A binder for this site on the baseplate assembly protein from Negativicutes has to satisfy greasy and charged groups at close quarters. Strands and loops present isoleucine and valine side chains, which favor burial, alongside carboxylates and backbone groups that give up water reluctantly unless offered a polar partner.

The target sequence is MVIDENTKTALENLIYCGIVCEQNAAAGTVKVTREDKGDKVTGELFVLQRGTKETKDFWIPAIGDAVLCIQLPNFSGKGTGEGFVLGAFYSSVDAPVESSPEARSVHFADGSYVKSDGAGNMEIHAAGNLTLTGATVNIN

The starting design, a helical minibinder of 86 residues, is SLEEDIQYAQRVIIVLRYAVRELQGQIEQIGNSDGERREYLTREANKTRQRVQKKAQTLREALAAVGQPNPEAEALLADAAEVLSQ

In silico complex, binder last:
């Protein structure tokens, strides 16, 4: 016994995975291709950030990233409400960049990164220029 | 329209490239595994093989509808054929 086709379709449109195929950094959105829906493209999905008002987080998934998505239901009209990207995930396609759970890092496509290895070492690597500014910069 | 056919082919390329990379990674994982984990990974890889096969055919059809050379897509189809031979 399964739920009817209308309910199944509604559920499949509320939570799903897909591959990023368009980016709109100015709007903070992406569009996603759904292989399970004949390679159809979603509308614009807001990328969740950990803050947007004063403290701001900025990250837009790259074209080709696999992402988890949700859509708000729209019980009073057609389709769904606003949609969101919750994040990208590692897999056999994209292996984790670190092997230790004690490490924490951000790596950029241009080869730059900021990393704590979990063993007391910190690295900041810029593929181009690295600029440090502050009222005072102390270096041993 | 030609524009719609081109856009569809681009979406298929994105999806196929992901599936090819997924299968490549699964084959590597299988090579580093044994026992129940290896059996599980093999079943998952077989599902991915079927997806690669189907999507590669979808891409060939999409490219035929466009009717223009696409070296990126041809390289991807070659990659798909290579990974499927493993």
């Amino acid at each position: 016994m399964v739920i009817d086709e209308n309910t199944k379709t509604a559920l499949e449109n509320l939570i799903y995975c897909g591959i990023v195929c368009e980016q709109n950094a100015a709007a903070g959105t992406v569009k996603v291709t759904r292989e399970d829906k004949g390679d159809k493209v979603t509308g614009e999905l807001f990328v969740l950030q950990r803050g947007t008002k004063e403290t701001k987080d900025f990250w837009i998934p790259a074209i080709g990233d696999a992402v988890l998505c949700i859509q708000l239901p729209n019980f009073s009209g057609k389709g769904t409400g606003e949609g969101f990207v919750l994040g990208a995930f590692y897999s056999s396609v994209d292996a984790p960049v670190e092997s230790s759970p004690e490490a924490r890092s951000v790596h950029f496509a241009d080869g730059s990164y900021v990393k704590s290895d979990g063993a007391g070492n910190m690295e900041i690597h810029a593929a181009g220029n690295l600029t440090l500014t502050g009222a005072t910069v102390n270096i041993n | 329209s030609l524009e719609e056919d081109i856009q569809y082919a681009q979406r298929v390329i994105i999806v196929l490239r992901y599936a090819v990379r997924e299968l490549q990674g699964q084959i590597e994982q299988i090579g580093n595994s044994d026992g129940e984990r290896r059996e599980y990974l093999t079943r998952e890889a077989n599902k991915t093989r079927q997806r690669v096969q189907k999507k590669a055919q979808t891409l060939r059809e999409a490219l035929a509808a466009v009717g223009q050379p696409n070296p990126e897509a041809e390289a991807l189809l070659a990659d798909a054929a290579e990974v499927l031979s493993q």

All structures and binding effects here are computed rather than measured, and may be mistaken. Each mutant is built from and compared with the incumbent, the best design so far, which is initially the starting design.

## Mutant 1

The variant with histidine in place of Tyr8 and Val15, phenylalanine in place of Arg11 and alanine in place of Gly25 looks like a far worse binder in the model. In the incumbent's first helix, Arg11 hydrogen-bonds to the backbone of target Asp39, and Val15 rests against target Glu35. Phenylalanine cannot donate that bond, which may help explain why no reliable pose emerges.

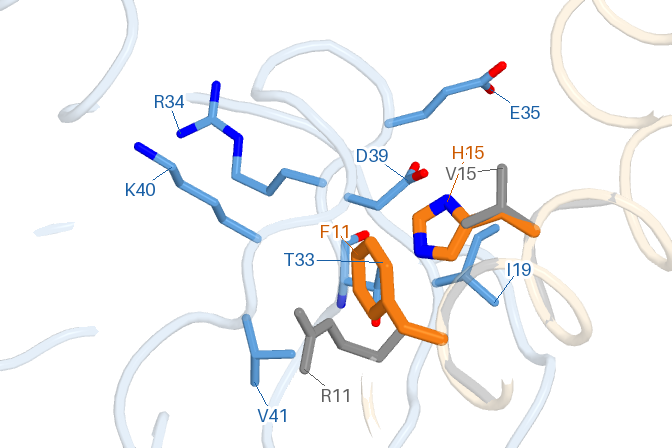
His15 and Phe11 overlaid on the incumbent's pose near target Glu35, Asp39 and Val41, with old side chains gray, new ones orange and target residues blue. The close-ups each come from a single predicted structure, whose polar contacts are dashed; the text follows the consensus of the predictions, so the two can differ.

## Mutant 2

With phenylalanine in place of Arg11, alanine in place of Arg21, glutamine in place of Gly25 and glutamate in place of Lys55, predicted binding drops sharply. The pose becomes uncertain. Arg21 and Lys55 normally form salt bridges with target Asp94 and Asp39 respectively, so removing one charge and reversing the other plausibly hurts.

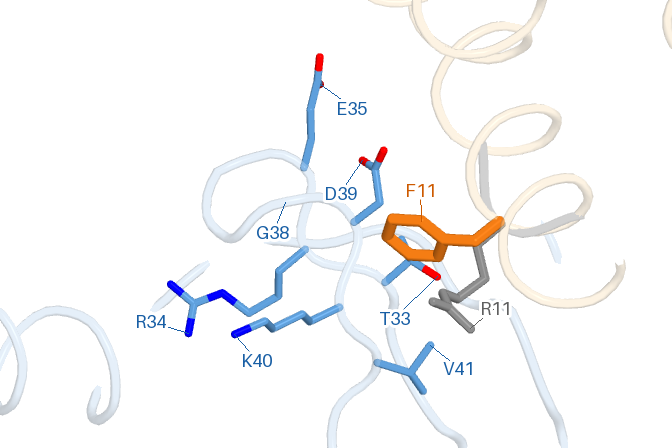
Phe11 overlaid on the incumbent's pose near target Thr33, Asp39 and Val41.

## Mutant 3

Tyrosine in place of Arg21, arginine in place of Gln29 and glutamine in place of Arg51 may render the binder much less potent, by prediction. The model cannot place it confidently. Neutral replacements cannot reproduce the salt bridges from Arg21 to target Asp94 or from Arg51, on the second helix, to target Glu35.

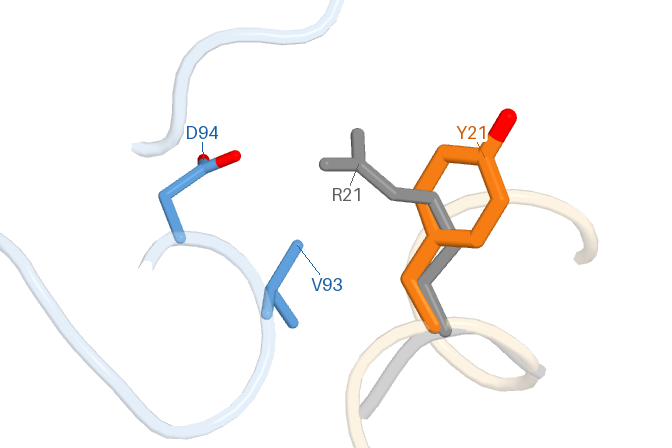
Tyr21 overlaid on the incumbent's pose beside target Val93 and Asp94.

## Mutant 4

Arginine in place of Tyr8, histidine in place of Val12 and Arg51, and leucine in place of Gly25 are expected to weaken binding greatly. No dependable pose results. Positions 8, 12 and 25 only graze the target in the incumbent, so one suspect is His51, shorter than arginine and mostly uncharged, hence a poor partner for target Glu35.

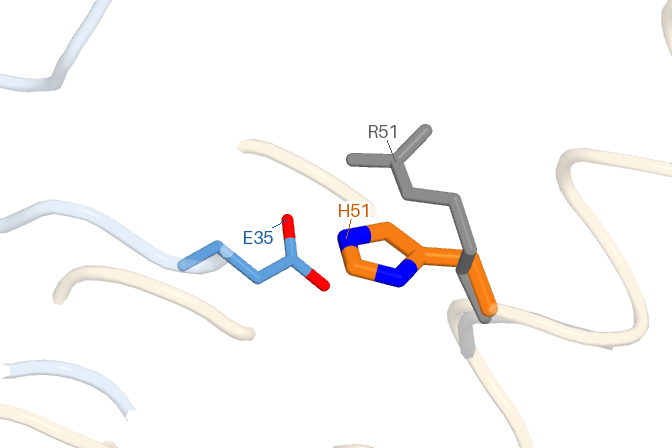
His51 overlaid on the incumbent's pose beside target Glu35.

## Mutant 5

Consider leucine in place of Tyr8, isoleucine in place of Val12, arginine in place of Tyr40 and serine in place of Ala75. Together they hurt predicted binding. Tyr8 and Val12 merely brush target Asp39, and the others make no lasting contact, so the old interface does not explain the now uncertain pose.

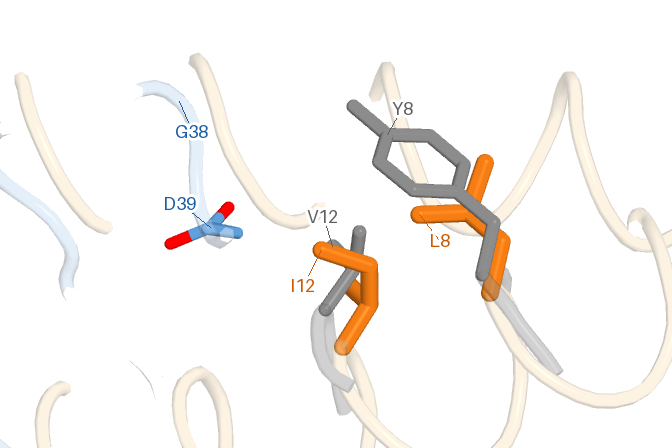
Ile12 and Leu8 near target Gly38 and Asp39.

## Mutant 6

The variant with methionine in place of Arg21, glutamate in place of Gln29 and lysine in place of Arg51 looks like a worse binder in the model. Its placement is unresolved. Lysine preserves the charge facing target Glu35, but methionine can replace neither Arg21's salt bridge nor its hydrogen bond to the backbone of target Val93.

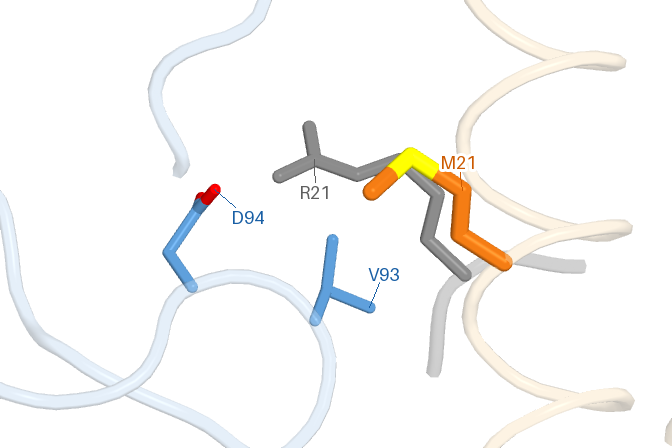
Met21 beside target Val93 and Asp94.

## Mutant 7

With lysine in place of Tyr18, computed binding falls. The incumbent's ring, on the first helix, lies against target Ile19, Ala66 and Val93. The mutant has no trustworthy pose, suggesting that in this setting a slender, charged chain cannot make up for that packing.

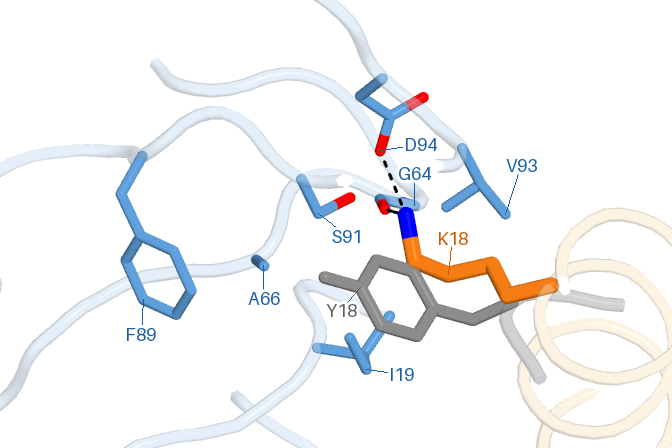
Lys18 among target Ile19, Ala66, Val93 and Asp94.

## Mutant 8

Asparagine in place of Arg11, phenylalanine in place of Ile14 and isoleucine in place of Tyr18 may make the binder less potent, according to the model. No convincing pose appears. Ile14 normally nestles against target Ile19 and Cys21, and reshaping it along with the residues a helical turn to either side may spoil the fit.

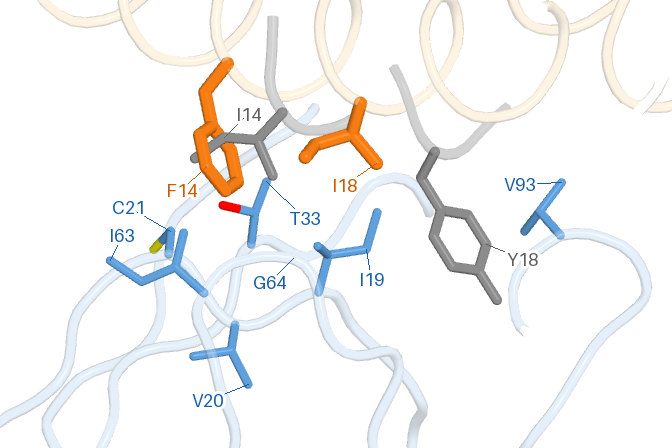
Phe14 and Ile18 near target Ile19, Cys21 and Val93.

## Mutant 9

Glycine in place of Gln7 and Glu22, with tryptophan in place of Tyr40, is expected to improve binding. Trp40, on the second helix, reaches target Ser92, whereas tyrosine had no steady contact. Gly22 loses the backbone hydrogen bond to Ser92 and only skims target Val93, while position 7 stays out of contact.

Elsewhere, Arg11 gains packing against target Cys21 and Thr33, Ile14 trades target Ile19 for Ile63, and Arg21 releases Val93. The binder seems to reseat itself, though no single change can take credit. This mutant becomes the incumbent.

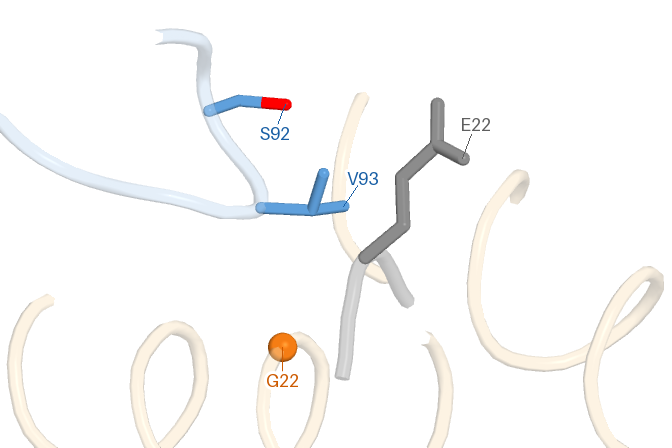
Gly22 beside target Ser92 and Val93.

## Mutant 10

Take phenylalanine in place of Tyr18, glutamate in place of Gln26, aspartate in place of Glu44 and tyrosine in place of Arg51. They hurt predicted binding badly. In the incumbent, Gln26 and Glu44 hydrogen-bond to target Ser92, and Arg51 pairs with target Glu35. Losing that charge pair could contribute, but without a reliable pose the cause stays open.

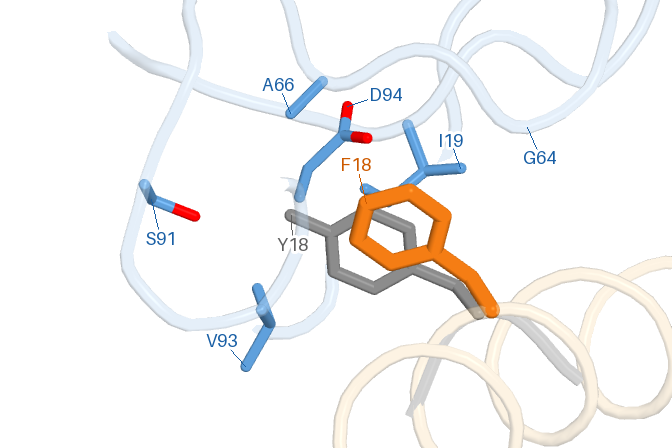
Phe18 overlaid on the incumbent's pose near target Ile19, Ala66 and Val93.

## Mutant 11

The variant with alanine in place of Val12 and Val15, glutamine in place of Trp40 and phenylalanine in place of Lys55 looks like a much worse binder in the model. It finds no settled position. The valines pack against target Asp39 and Glu35, and Lys55 bridges both carboxylates, so this acidic patch probably loses cover and countercharge together.

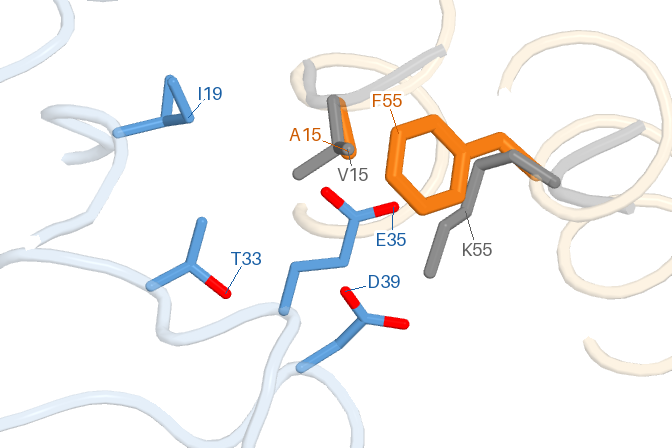
Ala15 and Phe55 overlaid on the incumbent's pose near target Glu35 and Asp39.

## Mutant 12

With threonine in place of Val12 and Glu44, and histidine in place of Gln26, modelled binding drops steeply. The pose is again doubtful. Gln26 and Glu44 reach target Ser92 from different helices, and their replacements may lack the length or geometry to keep those hydrogen bonds.

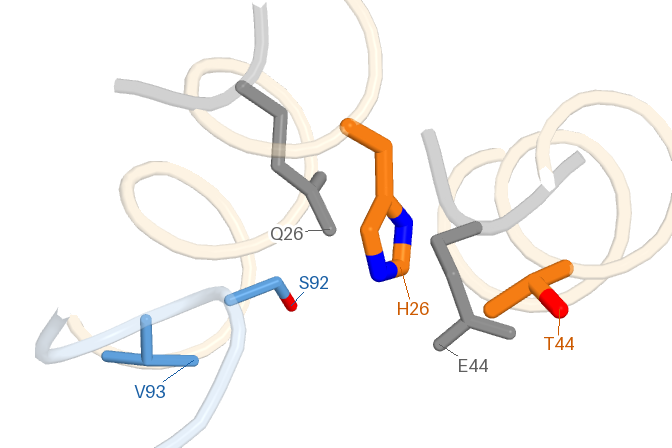
His26 and Thr44 near target Ser92 and Val93.

## Mutant 13

Lysine in place of Tyr8 and Tyr18, glutamate in place of Gln26 and aspartate in place of Glu74 may render the binder more potent, by prediction. Lys18 gives up tyrosine's packing on target Ala66 and Val93 but keeps target Ile19, adding a hydrogen bond to the backbone of target Gly64 and a salt bridge with target Asp94. Its hydrocarbon stem and charged tip suit this mixed surface.

Glu26 retains the hydrogen bond to target Ser92, though Glu44 loses its own, and Val15 gains contact with target Ile19. Lys8 remains peripheral and Asp74 makes no steady contact. Since Lys18 alone set back the starting design, its value apparently depends on the surrounding changes. The whole set passes into the new incumbent.

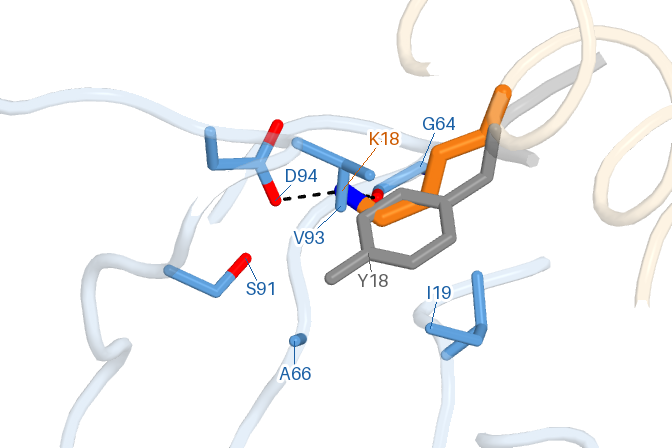
Lys18 among target Ile19, Gly64 and Asp94.

## Mutant 14

Asparagine in place of Arg11 is expected to weaken binding. Arginine lies across target Cys21, Thr33 and Val41 while hydrogen-bonding to the backbone of target Asp39. Asparagine hardly reaches that surface and loses the bond, so polarity without length seems insufficient.

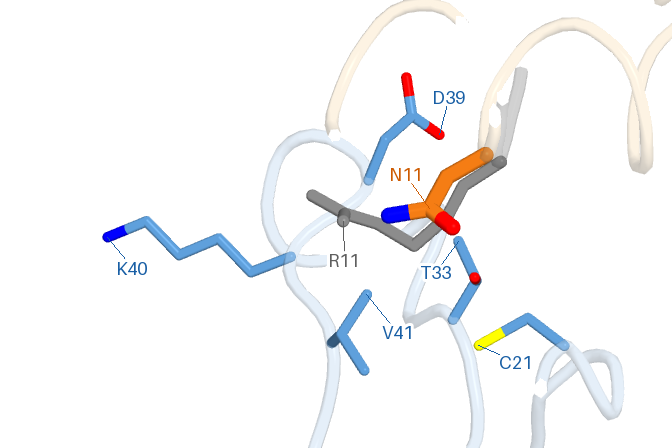
Asn11 near target Cys21, Thr33, Asp39 and Val41.

## Mutant 15

Now consider isoleucine in place of the binder's Ala19. It helps predicted binding. Neither side chain steadily touches the target, so contacts offer no explanation, although better packing within the binder is conceivable. The incumbent adopts this change.

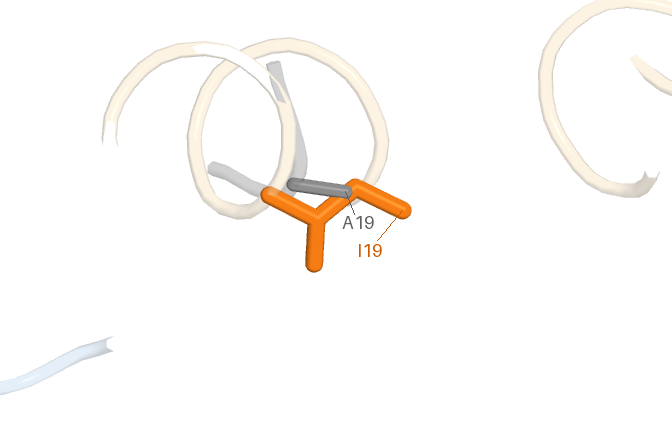
The binder's Ile19, with no target residue close enough to draw.

## Mutant 16

The variant with valine in place of Lys8 and Ile14, arginine in place of Lys18 and alanine in place of Arg51 looks like a far worse binder in the model. Arg18 keeps the bridge to target Asp94 and adds packing on target Val93, but loses the bond to target Gly64. Val14 no longer reaches target Cys21, and Ala51 abandons target Glu35. Packing by Thr48 and Lys55 also slips, so the damage is probably shared.

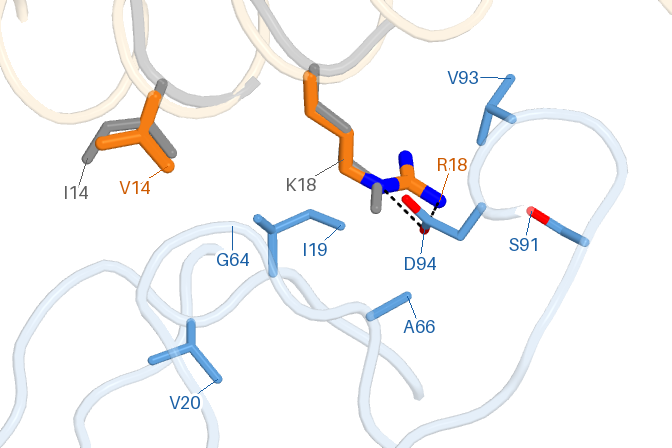
Arg18 and Val14 near target Ile19, Gly64, Val93 and Asp94.

## Mutant 17

With tyrosine in place of Lys8, aspartate in place of Glu44, arginine in place of Lys55 and glutamine in place of Thr58, computed binding declines. Arg55 preserves the salt bridges, Asp44 still meets target Ser92, and Tyr8 gains packing on target Asp39. However, Arg11, Val12 and Val15 lose contact with target Thr33, Asp39 and Glu35 respectively, hinting that the added bulk displaces the first helix.

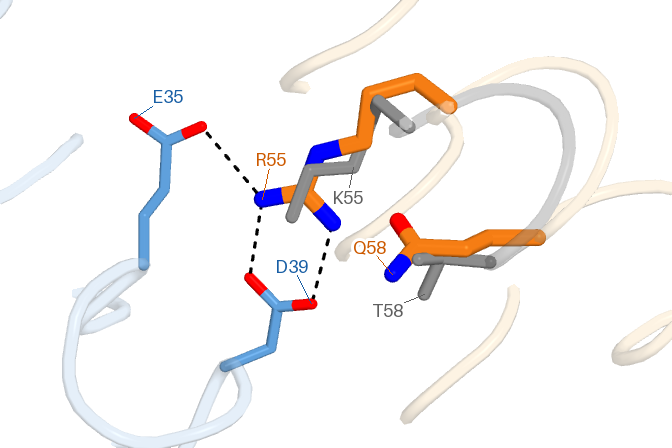
Arg55 and Gln58 beside target Glu35 and Asp39.

## Mutant 18

Methionine in place of Lys18 may leave the binder far less potent, the model suggests. No credible pose remains. Methionine is similarly long and flexible but cannot supply the bonds to target Gly64 and Asp94, which points to lysine's charged tip as important in this incumbent.

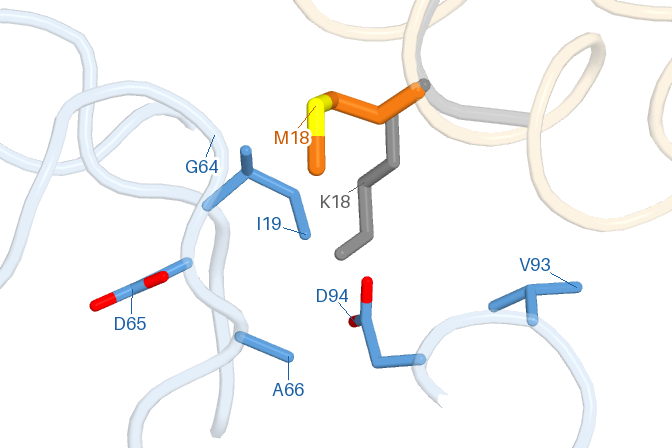
Met18 overlaid on the incumbent's pose near target Ile19, Gly64 and Asp94.

## Mutant 19

Threonine in place of Arg11, phenylalanine in place of Ile14, aspartate in place of Glu44 and arginine in place of Lys55 are expected to weaken binding severely. The model yields no firm placement. Threonine probably cannot span arginine's path to target Asp39, and phenylalanine may crowd target Cys21 and Ile63.

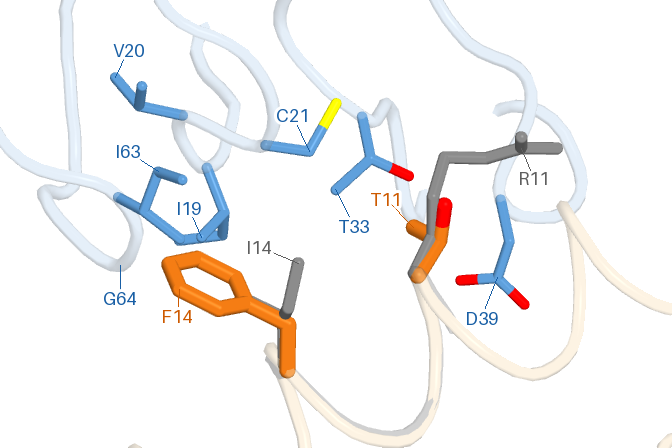
Phe14 and Thr11 overlaid on the incumbent's pose near target Cys21, Thr33, Asp39 and Ile63.

## The resulting design

The best design overall is mutant 15, which also carries the changes from mutants 9 and 13. It has a confidently modelled interface and is predicted to bind far better than the start.

Its sequence is SLEEDIGKAQRVIIVLRKIVRGLQGEIEQIGNSDGERREWLTREANKTRQRVQKKAQTLREALAAVGQPNPEADALLADAAEVLSQ

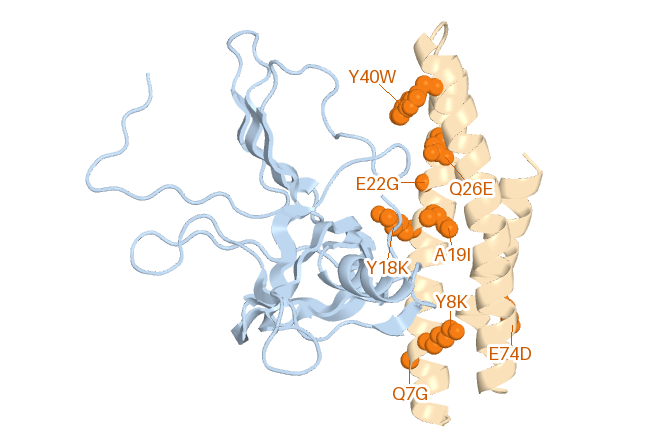
The final complex, with the target pale blue, the binder pale orange and side chains that differ from the start as orange spheres.

## What this target wants

The predictions favor long, positively charged side chains that both pack and bond. On the first helix, Arg11 covers target Cys21, Thr33 and Val41 and reaches the Asp39 backbone, while Lys18 links target Ile19, Gly64 and Asp94. These have the most direct support, although lysine pays off only alongside other changes. Between them, Val12, Ile14 and Val15 supply compact hydrophobic packing.

On the second helix, the models favor Arg51 facing target Glu35 and Lys55 bridging target Glu35 and Asp39. Glu26, Trp40 and Glu44 gather around target Ser92, and Thr48 rests on target Val93. Evidence for these comes from contacts and combined changes. Away from the interface, isoleucine is preferred to alanine at binder position 19.

The predictions argue against shortening Arg11 or neutralizing Lys18 and, more tentatively, against resizing Ile14 or removing the positive charges at 51 and 55.